Designing a minibinder against a DUF4286 family protein

A phenylalanine on one of the target's strands offers a flat, nonpolar ring amid the polar and charged residues of the site. The target is a DUF4286 family protein from an unclassified Dysgonomonas, possibly a single domain of it, and its partner is a helical minibinder of 92 residues. All structures here are computed, so read every effect on binding as a prediction rather than a measurement.

Target sequence: MFIYNTTFHIDDDILDDGLVFLKKVYIPQALVSGELYEARLSFIHHQHEESGSSFSLQFRTQSVEDLNNWAQTDGFILQQKMVELFGNKMTGFNTLLEEIDFYK

Starting binder: HKMSKISAIKKPLRIQLIQARKSQEAKNAGNAPEFIEGPPMILAMQIISILKEEGNDKAAKKLEKFAKEQEEKGLSMLDTMVPIIEFILKNA

Structure prediction before any mutation:
Amino acid sequence: MFIYNTTFHIDDDILDDGLVFLKKVYIPQALVSGELYEARLSFIHHQHEESGSSFSLQFRTQSVEDLNNWAQTDGFILQQKMVELFGNKMTGFNTLLEEIDFYK
Amino acid sequence: HKMSKISAIKKPLRIQLIQARKSQEAKNAGNAPEFIEGPPMILAMQIISILKEEGNDKAAKKLEKFAKEQEEKGLSMLDTMVPIIEFILKNA
């Protein structure tokens, strides 16, 4: 079981628009194929004041193959839309996690 | 005083570098590569734009030249991403 995490940094002047994009465009479209599921969007708290705000968006996926297929299709389209809408004001940084154990 | 936008993104960028290097090592050892998302030239273009916006035209020009040189090598996205991130972290 894998978790695909993207850490987004969003500039202050487009924060509301960036969050609307994630909630209304990115997440719904990312879920369409079923290759990614169980979306979790989290605000990343910092102890020091910084420029902009950071968020973690995580999806579950069953395999690296499913993730790669998604990345070449929906993922590519969503990245193009994000760059077109926001340019350098919204950036994403990807990390692949493998779930070792689950504890309740 | 707020930190610059470049300073704010350096931590997630360092984490991405660690993963990219591990994937490159696995590929070089003959193992299946880990997932690598995102074209390195899009990252470079975004950082160039940020550097210009923050008044660091010198670093922006250096990164633009470096990114063109890396693209001309015709290497895989993984083999291009590692040196692009390293250059950004060193020079921005």
């Amino acid at each position: 079981m894998f978790i695909y995490n993207t850490t987004f940094h969003i500039d202050d002047d487009i924060l509301d628009d960036g969050l609307v994009f994630l909630k209304k465009v990115y997440i719904p479209q990312a879920l369409v194929s079923g290759e990614l599921y169980e979306a979790r969007l989290s605000f990343i708290h910092h102890q020091h004041e910084e420029s902009g705000s950071s968020f973690s968006l995580q999806f579950r996926t069953q395999s690296v193959e499913d993730l790669n297929n998604w990345a070449q299709t929906d993922g590519f389209i969503l990245q193009q839309k994000m760059v077109e809408l926001f340019g350098n004001k919204m950036t994403g940084f990807n990390t692949l996690l493998e779930e070792i154990d689950f504890y309740k | 005083h707020k930190m610059s936008k470049i300073s704010a993104i350096k931590k997630p960028l360092r984490i991405q570098l660690i993963q990219a290097r591990k994937s490159q090592e696995a590929k070089n050892a003959g193992n299946a590569p880990e997932f690598i998302e995102g074209p390195p030239m899009i990252l470079a273009m975004q950082i160039i734009s940020i550097l210009k916006e923050e008044g660091n035209d010198k670093a922006a020009k250096k990164l633009e030249k470096f990114a063109k040189e890396q693209e001309e090598k015709g290497l895989s996205m993984l083999d291009t991403m590692v040196p692009i991130i390293e250059f950004i972290l060193k020079n921005a």

That phenylalanine is target F93, and I9, P12, L13 and Q16 of the binder's first helix gather around it. The binder's second helix lies by target N88 and T91. Each step mutates the working design, meaning the best binder so far.

Does I15L/I36D raise, lower or preserve predicted binding? It raises it, and both mutations enter the working design. Binder I36, in a loop, has no lasting contact, whereas D36 hydrogen-bonds through its backbone to target N68. Position 15, in the first helix, only grazes target T95 either way, and binder K2 stops resting on target E49. The new bond may explain the gain, but neither mutation is tested alone.

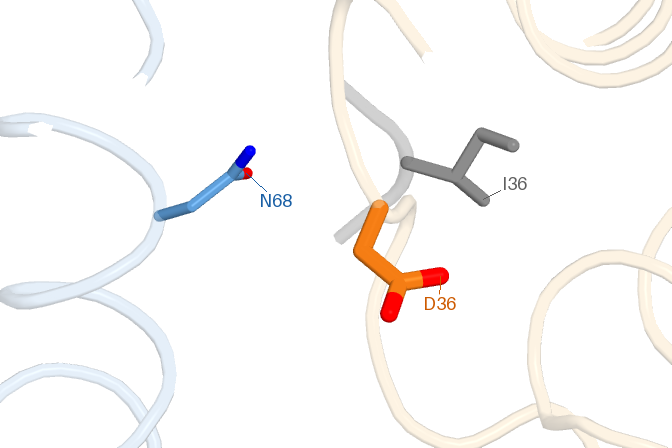
Binder I36D beside target N68, with the old side chain gray, the new one orange and target residues blue. The close-ups each come from a single predicted structure, whose polar contacts are dashed; the text follows the consensus of the predictions, so the two can differ.

Is P12M/S49P/E53S modeled as a stronger binder, a weaker binder or no change? Much weaker, with no reliable placement on the target, so it is dropped. Binder P12 had covered target T7 and F93, while S49 and E53 of the second helix hydrogen-bonded to target N88. Losing those contacts or straining that helix with proline could each be responsible.

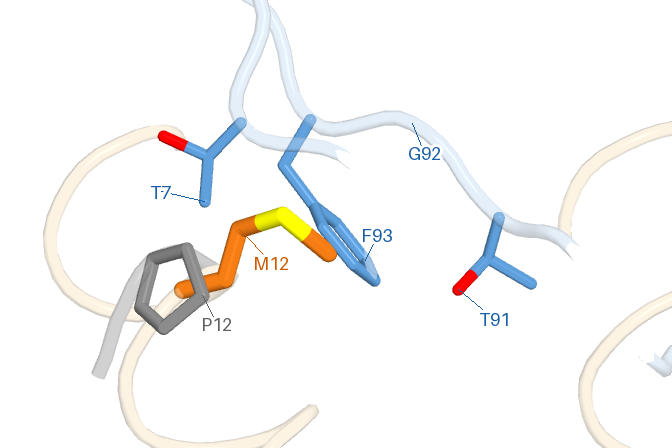
P12M overlaid on the earlier design's pose, with target T7, T91, G92 and F93.

Would you agree that S4V improves on the working design? Disagree; predicted binding is far worse, and no trustworthy complex emerges. Binder S4, in the loop before the first helix, only brushes target S51. A branched side chain might restrict the loop, but the contacts do not explain so large a loss.

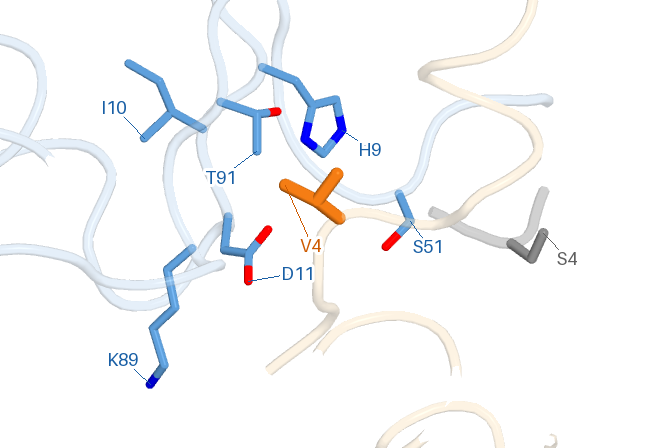
S4V overlaid on the earlier design's pose, near target H9, D11 and S51.

Will M3K/E37F/M77A lift, reduce or maintain computed binding? It lifts it, and all three are carried forward. Binder E37, in a loop, hardly reaches target N94, whereas F37 makes a backbone hydrogen bond to it. Binder K3, like the methionine before it, skims target E49 and S51, though its positive charge may suit that acidic loop. Position 77, in the fourth helix, has no regular partner before or after. The credit cannot be assigned to any one mutation.

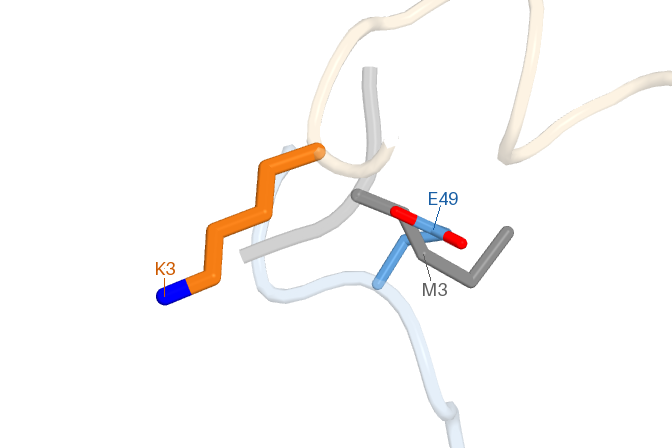
M3K beside target E49.

Where does K5R/F35L/Q46G belong: stronger, weaker or unchanged? It is predicted to be far weaker, without a dependable bound position, and is discarded. Binder K5, in the first helix, had formed a salt bridge with target D11. The loop residue F35 lay against target Y4, L67, T95 and L96, and Q46, in the second helix, hydrogen-bonded to the target backbone at G87 and M90. With separate patches altered together, the cause stays open.

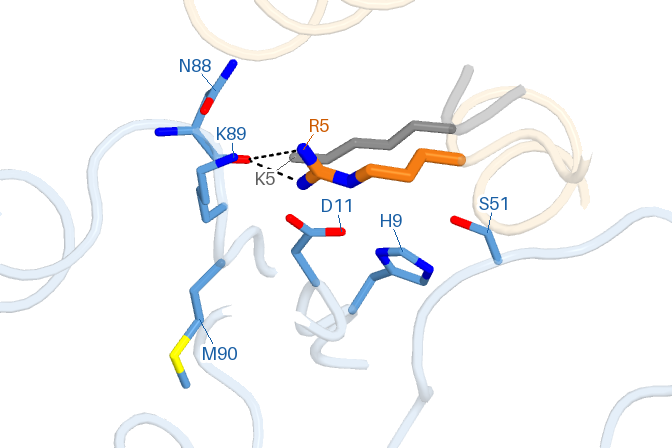
K5R among target H9, D11, N88 and K89.

Is it fair to call K2H/L13N/F35Y a better binder? No; it is modeled as far worse and cannot be placed with confidence. Binder K2 had only a glancing contact with target E49, but L13 sat on target F93, and F35 on the patch around target L67. Asparagine and tyrosine add polarity to these nonpolar contacts, so either could plausibly do harm.

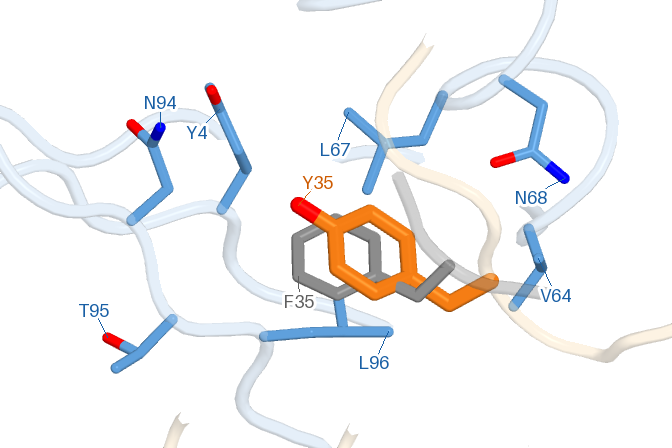
F35Y with target Y4, V64, L67 and L96.

Does Q46E raise, lower or preserve expected binding? It lowers it, so glutamine stays. Binder E46 still leans on target T91 but loses the hydrogen bonds to the backbone of target G87 and M90. Glutamine's amide can donate hydrogen bonds to backbone carbonyls, while charged glutamate of nearly the same shape cannot. This suggests that the site rewards a donor.

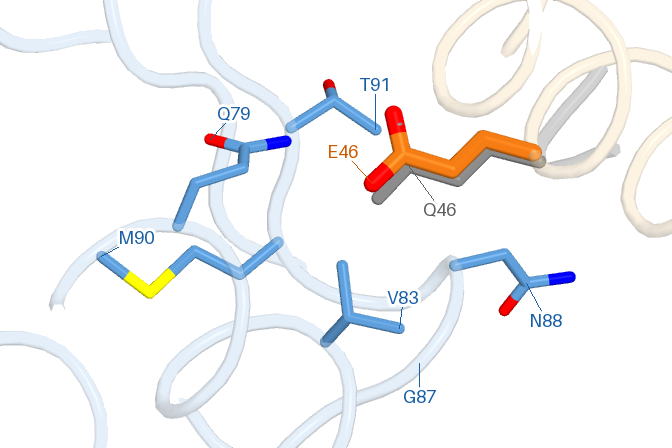
Q46E near target G87, M90 and T91.

How would you sort K5Y/A8K/F35Y: stronger, weaker or no change? Far weaker in the prediction, with no convincing arrangement on the target. Tyrosine at binder position 5 removes the charge that paired with target D11. Lysine replaces the small A8, which just reached target H9 and S51, and binder F35 acquires a hydroxyl beside largely nonpolar neighbors. Any of these could contribute, and none is kept.

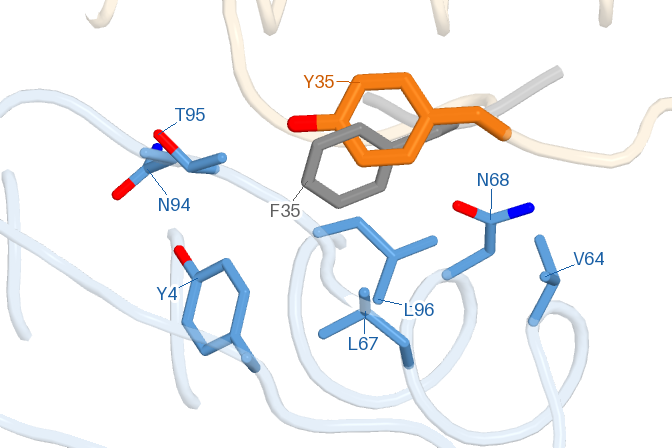
F35Y against target Y4, L67, T95 and L96.

Do you agree that S7E beats the working design? Disagree; predicted binding is about equal, and serine stays. Neither side chain at this first-helix position holds a contact with the target, which probably explains the tolerance. Binder D36 picks up a contact with target A71, to no evident benefit.

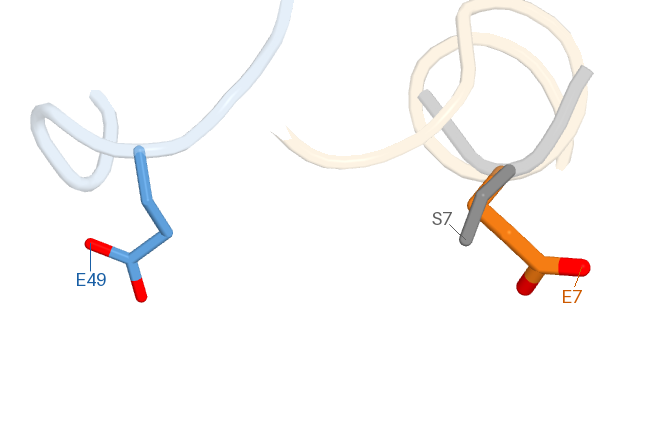
S7E with target E49.

Does computed binding rise, fall or hold with S7E/A8F/T80S? It falls, and the variant is set aside. Binder F8 trades alanine's light touch on target H9 and S51 for packing against target H46 and E50. Position 7 and the fourth helix's position 80 remain without stable contacts. Since S7E alone is neutral, the bulky ring is a reasonable suspect, although T80S could act through the binder's fold.

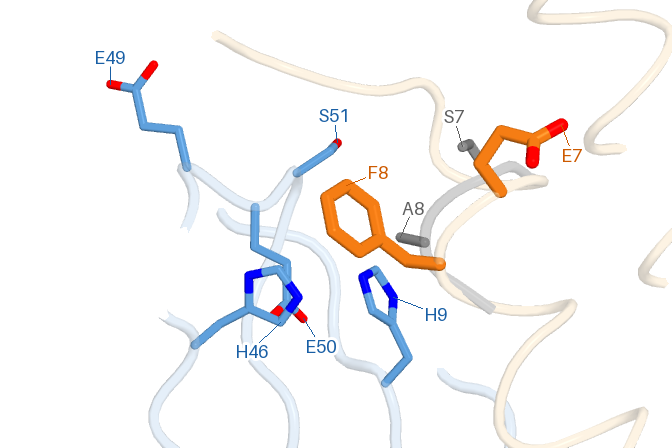
A8F and S7E near target H9, H46, E49, E50 and S51.

Is K5R/S7N stronger, weaker or unchanged? It is essentially unchanged in predicted binding and is not adopted. Binder R5 retains lysine's contacts with target H9, D11 and N88, including the salt bridge. It adds a hydrogen bond to N88 but brings its charge near the positive target K89. Binder N7 grazes target E49 and E50, S4 gains backbone bonds to target E49 and S51, and A8 settles on target H9. Gains and repulsion may cancel; in this pairing, arginine appears an adequate substitute.

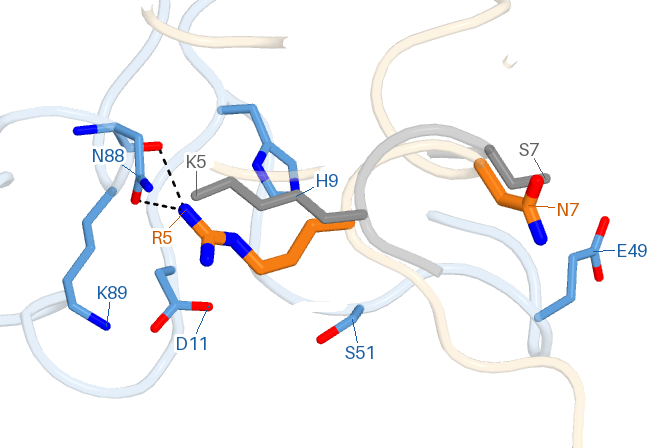
K5R and S7N with target H9, D11, E49, N88 and K89.

Would you accept the claim that I9E/D36N binds better? Reject it; modeled binding is far worse, with no reliable complex. Binder I9, in the first helix, had nestled against target H9 and F93, while D36 by now only brushes target N68. Burying a charge beside the aromatic ring seems the likelier problem, though it is not isolated.

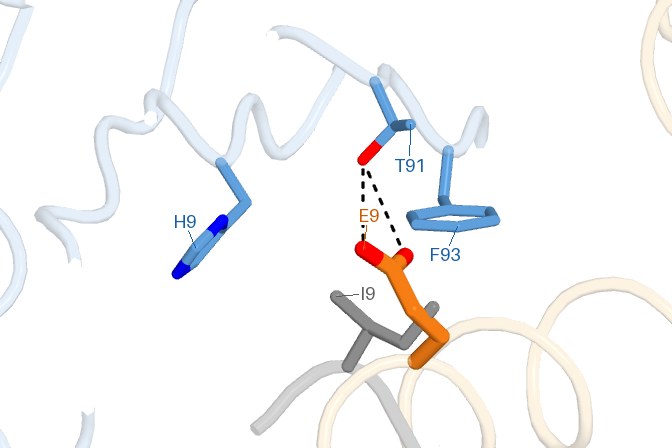
I9E beside target H9, T91 and F93.

Does L13G strengthen, weaken or preserve predicted binding? It weakens it greatly, leaving the binder's placement uncertain. Glycine removes the side chain that lay on target F93 and also makes a helix more flexible. This single mutation shows that L13 matters in the model, presumably through packing, helix stability or both.

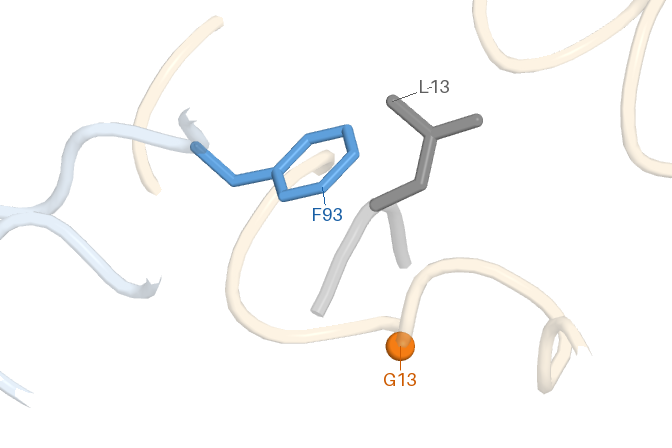
L13G overlaid on the earlier design's pose, with target F93.

Which describes E53K: stronger binder, weaker binder or no change? A weaker binder, by prediction, so glutamate is retained. Binder E53 hydrogen-bonds to target N88 from the second helix. Lysine gives up that bond and sits close to target K89, so the reversal probably exchanges a useful polar contact for repulsion.

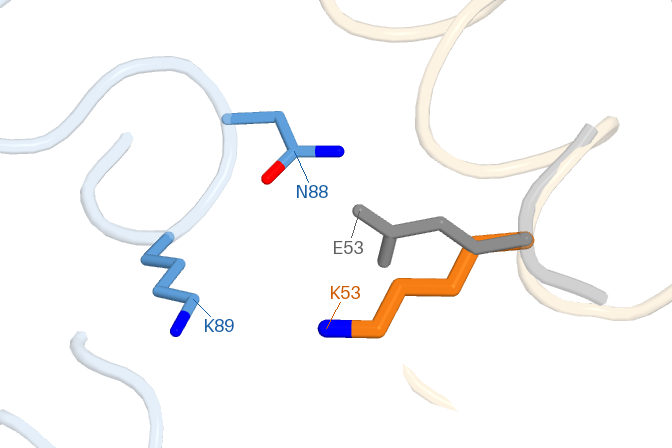
E53K near target N88 and K89.

Would you agree that A8V outperforms the working design? Agree; it is predicted to bind better and is carried forward. Where alanine scarcely met target H9 and S51, valine rests against H9 and E50. Binder K2 also gains packing with target E50, and K3 a backbone bond to target S51. Valine seems to fill a modest gap, one that the larger phenylalanine and lysine, tried only in combinations, may overfill.

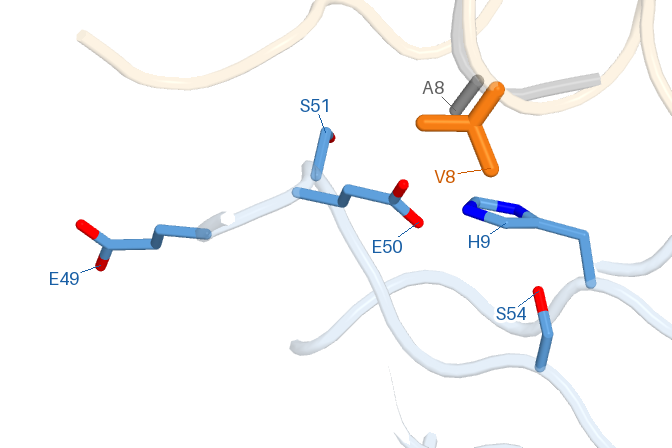
A8V among target H9, E49, E50, S51 and S54.

Will K5D raise, lower or preserve modeled binding? It lowers it sharply, and lysine stays. Binder K5 lay against target H9, formed a salt bridge with D11 and bonded to the backbone of N88; aspartate keeps none of this. Binder K2 and K3 also lose contacts with target E49 to S51. New contacts from binder S4 to target D11 and binder I42 to target Q79 do not compensate. Given that arginine is tolerated, positive charge facing D11 looks important.

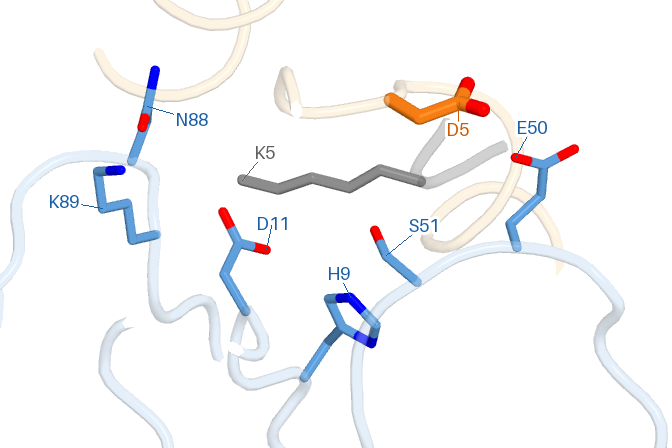
K5D with target H9, D11, N88 and K89.

Should I9R/Q16R/I50M be classed as stronger, weaker or unchanged? Far weaker as computed, with no credible bound arrangement, so it is dropped. Binder I9 and Q16 had flanked target F93, with Q16 also bonding to the backbone of target N94, and binder I50 rested on target N88. Long, charged arginines probably fit poorly around the ring, but methionine may share the blame.

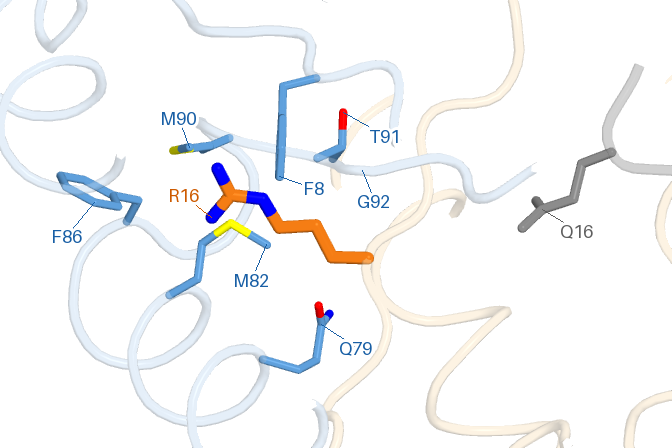
Q16R overlaid on the earlier design's pose, near target Q79, M82, T91 and G92.

Is it fair to say that Q46W makes a better binder? Yes; predicted binding improves, and tryptophan joins the working design. Binder W46 loses glutamine's bond to target M90 but keeps the bond to the G87 backbone and the packing on T91, and it spreads across target M82, V83, N88 and G92. Binder L43 also takes over from Q16 against target F93. The indole ring offers a broad surface along with an NH donor, which plausibly explains why it helps where glutamate hurts.

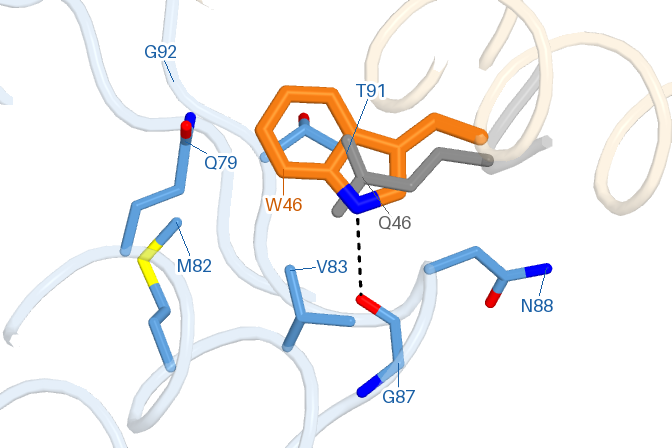
Q46W among target M82, V83, G87, N88, T91 and G92.

Does L15P raise, lower or preserve expected binding? It lowers it severely, and no dependable complex remains. Binder L15 only grazes target T95, so lost contact explains little. Proline lacks the backbone NH used in helical hydrogen bonds, and here it may distort the first helix, which carries much of the interface.

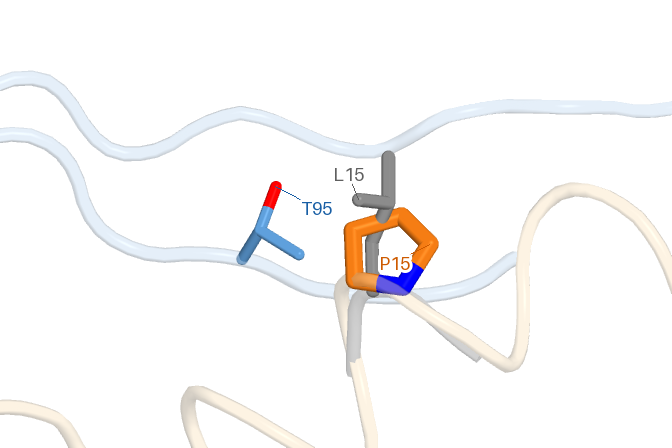
L15P overlaid on the earlier design's pose, beside target T95.

The best design overall is the one produced by the Q46W step. It carries M3K/A8V/I15L/I36D/E37F/Q46W/M77A and is predicted to bind far better than the start, with a confidently modeled interface.

Final binder: HKKSKISVIKKPLRLQLIQARKSQEAKNAGNAPEFDFGPPMILAMWIISILKEEGNDKAAKKLEKFAKEQEEKGLSALDTMVPIIEFILKNA

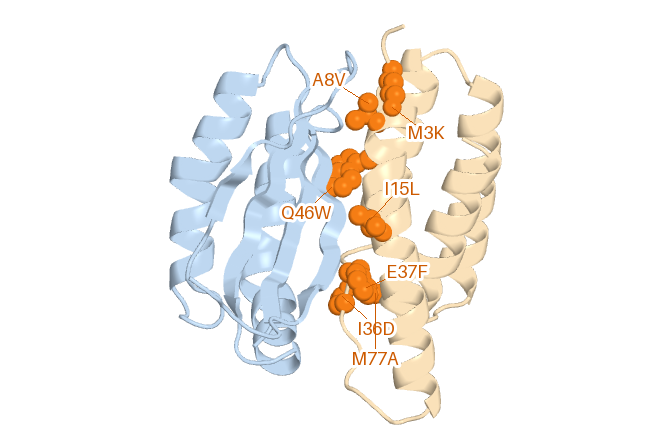
The whole final complex, with the target pale blue, the binder pale orange and side chains that differ from the start as orange spheres.

The predictions favor a binder that covers target F93 with nonpolar side chains, here I9, P12, L13 and L43. Nearby, they favor a positive residue at binder position 5 facing target D11, and a compact hydrophobic residue such as valine at position 8 against target H9 and E50. Position 46 does best with tryptophan, which reaches target M82 and V83 while still bonding to the backbone of G87.

At the edges, the favored design keeps binder S49 and E53 as polar partners for target N88, and binder F35 against target Y4, L67 and L96, although S49 and F35 are never tested alone. The binder's loops add backbone hydrogen bonds to target E49, S51, N68 and N94. The predictions argue against reversing the charge at binder position 5 or 53, and against glutamate at 46, glycine at 13, proline at 15 and valine at 4. With less certainty, they also discourage new charges around target F93 and bulky side chains at binder position 8.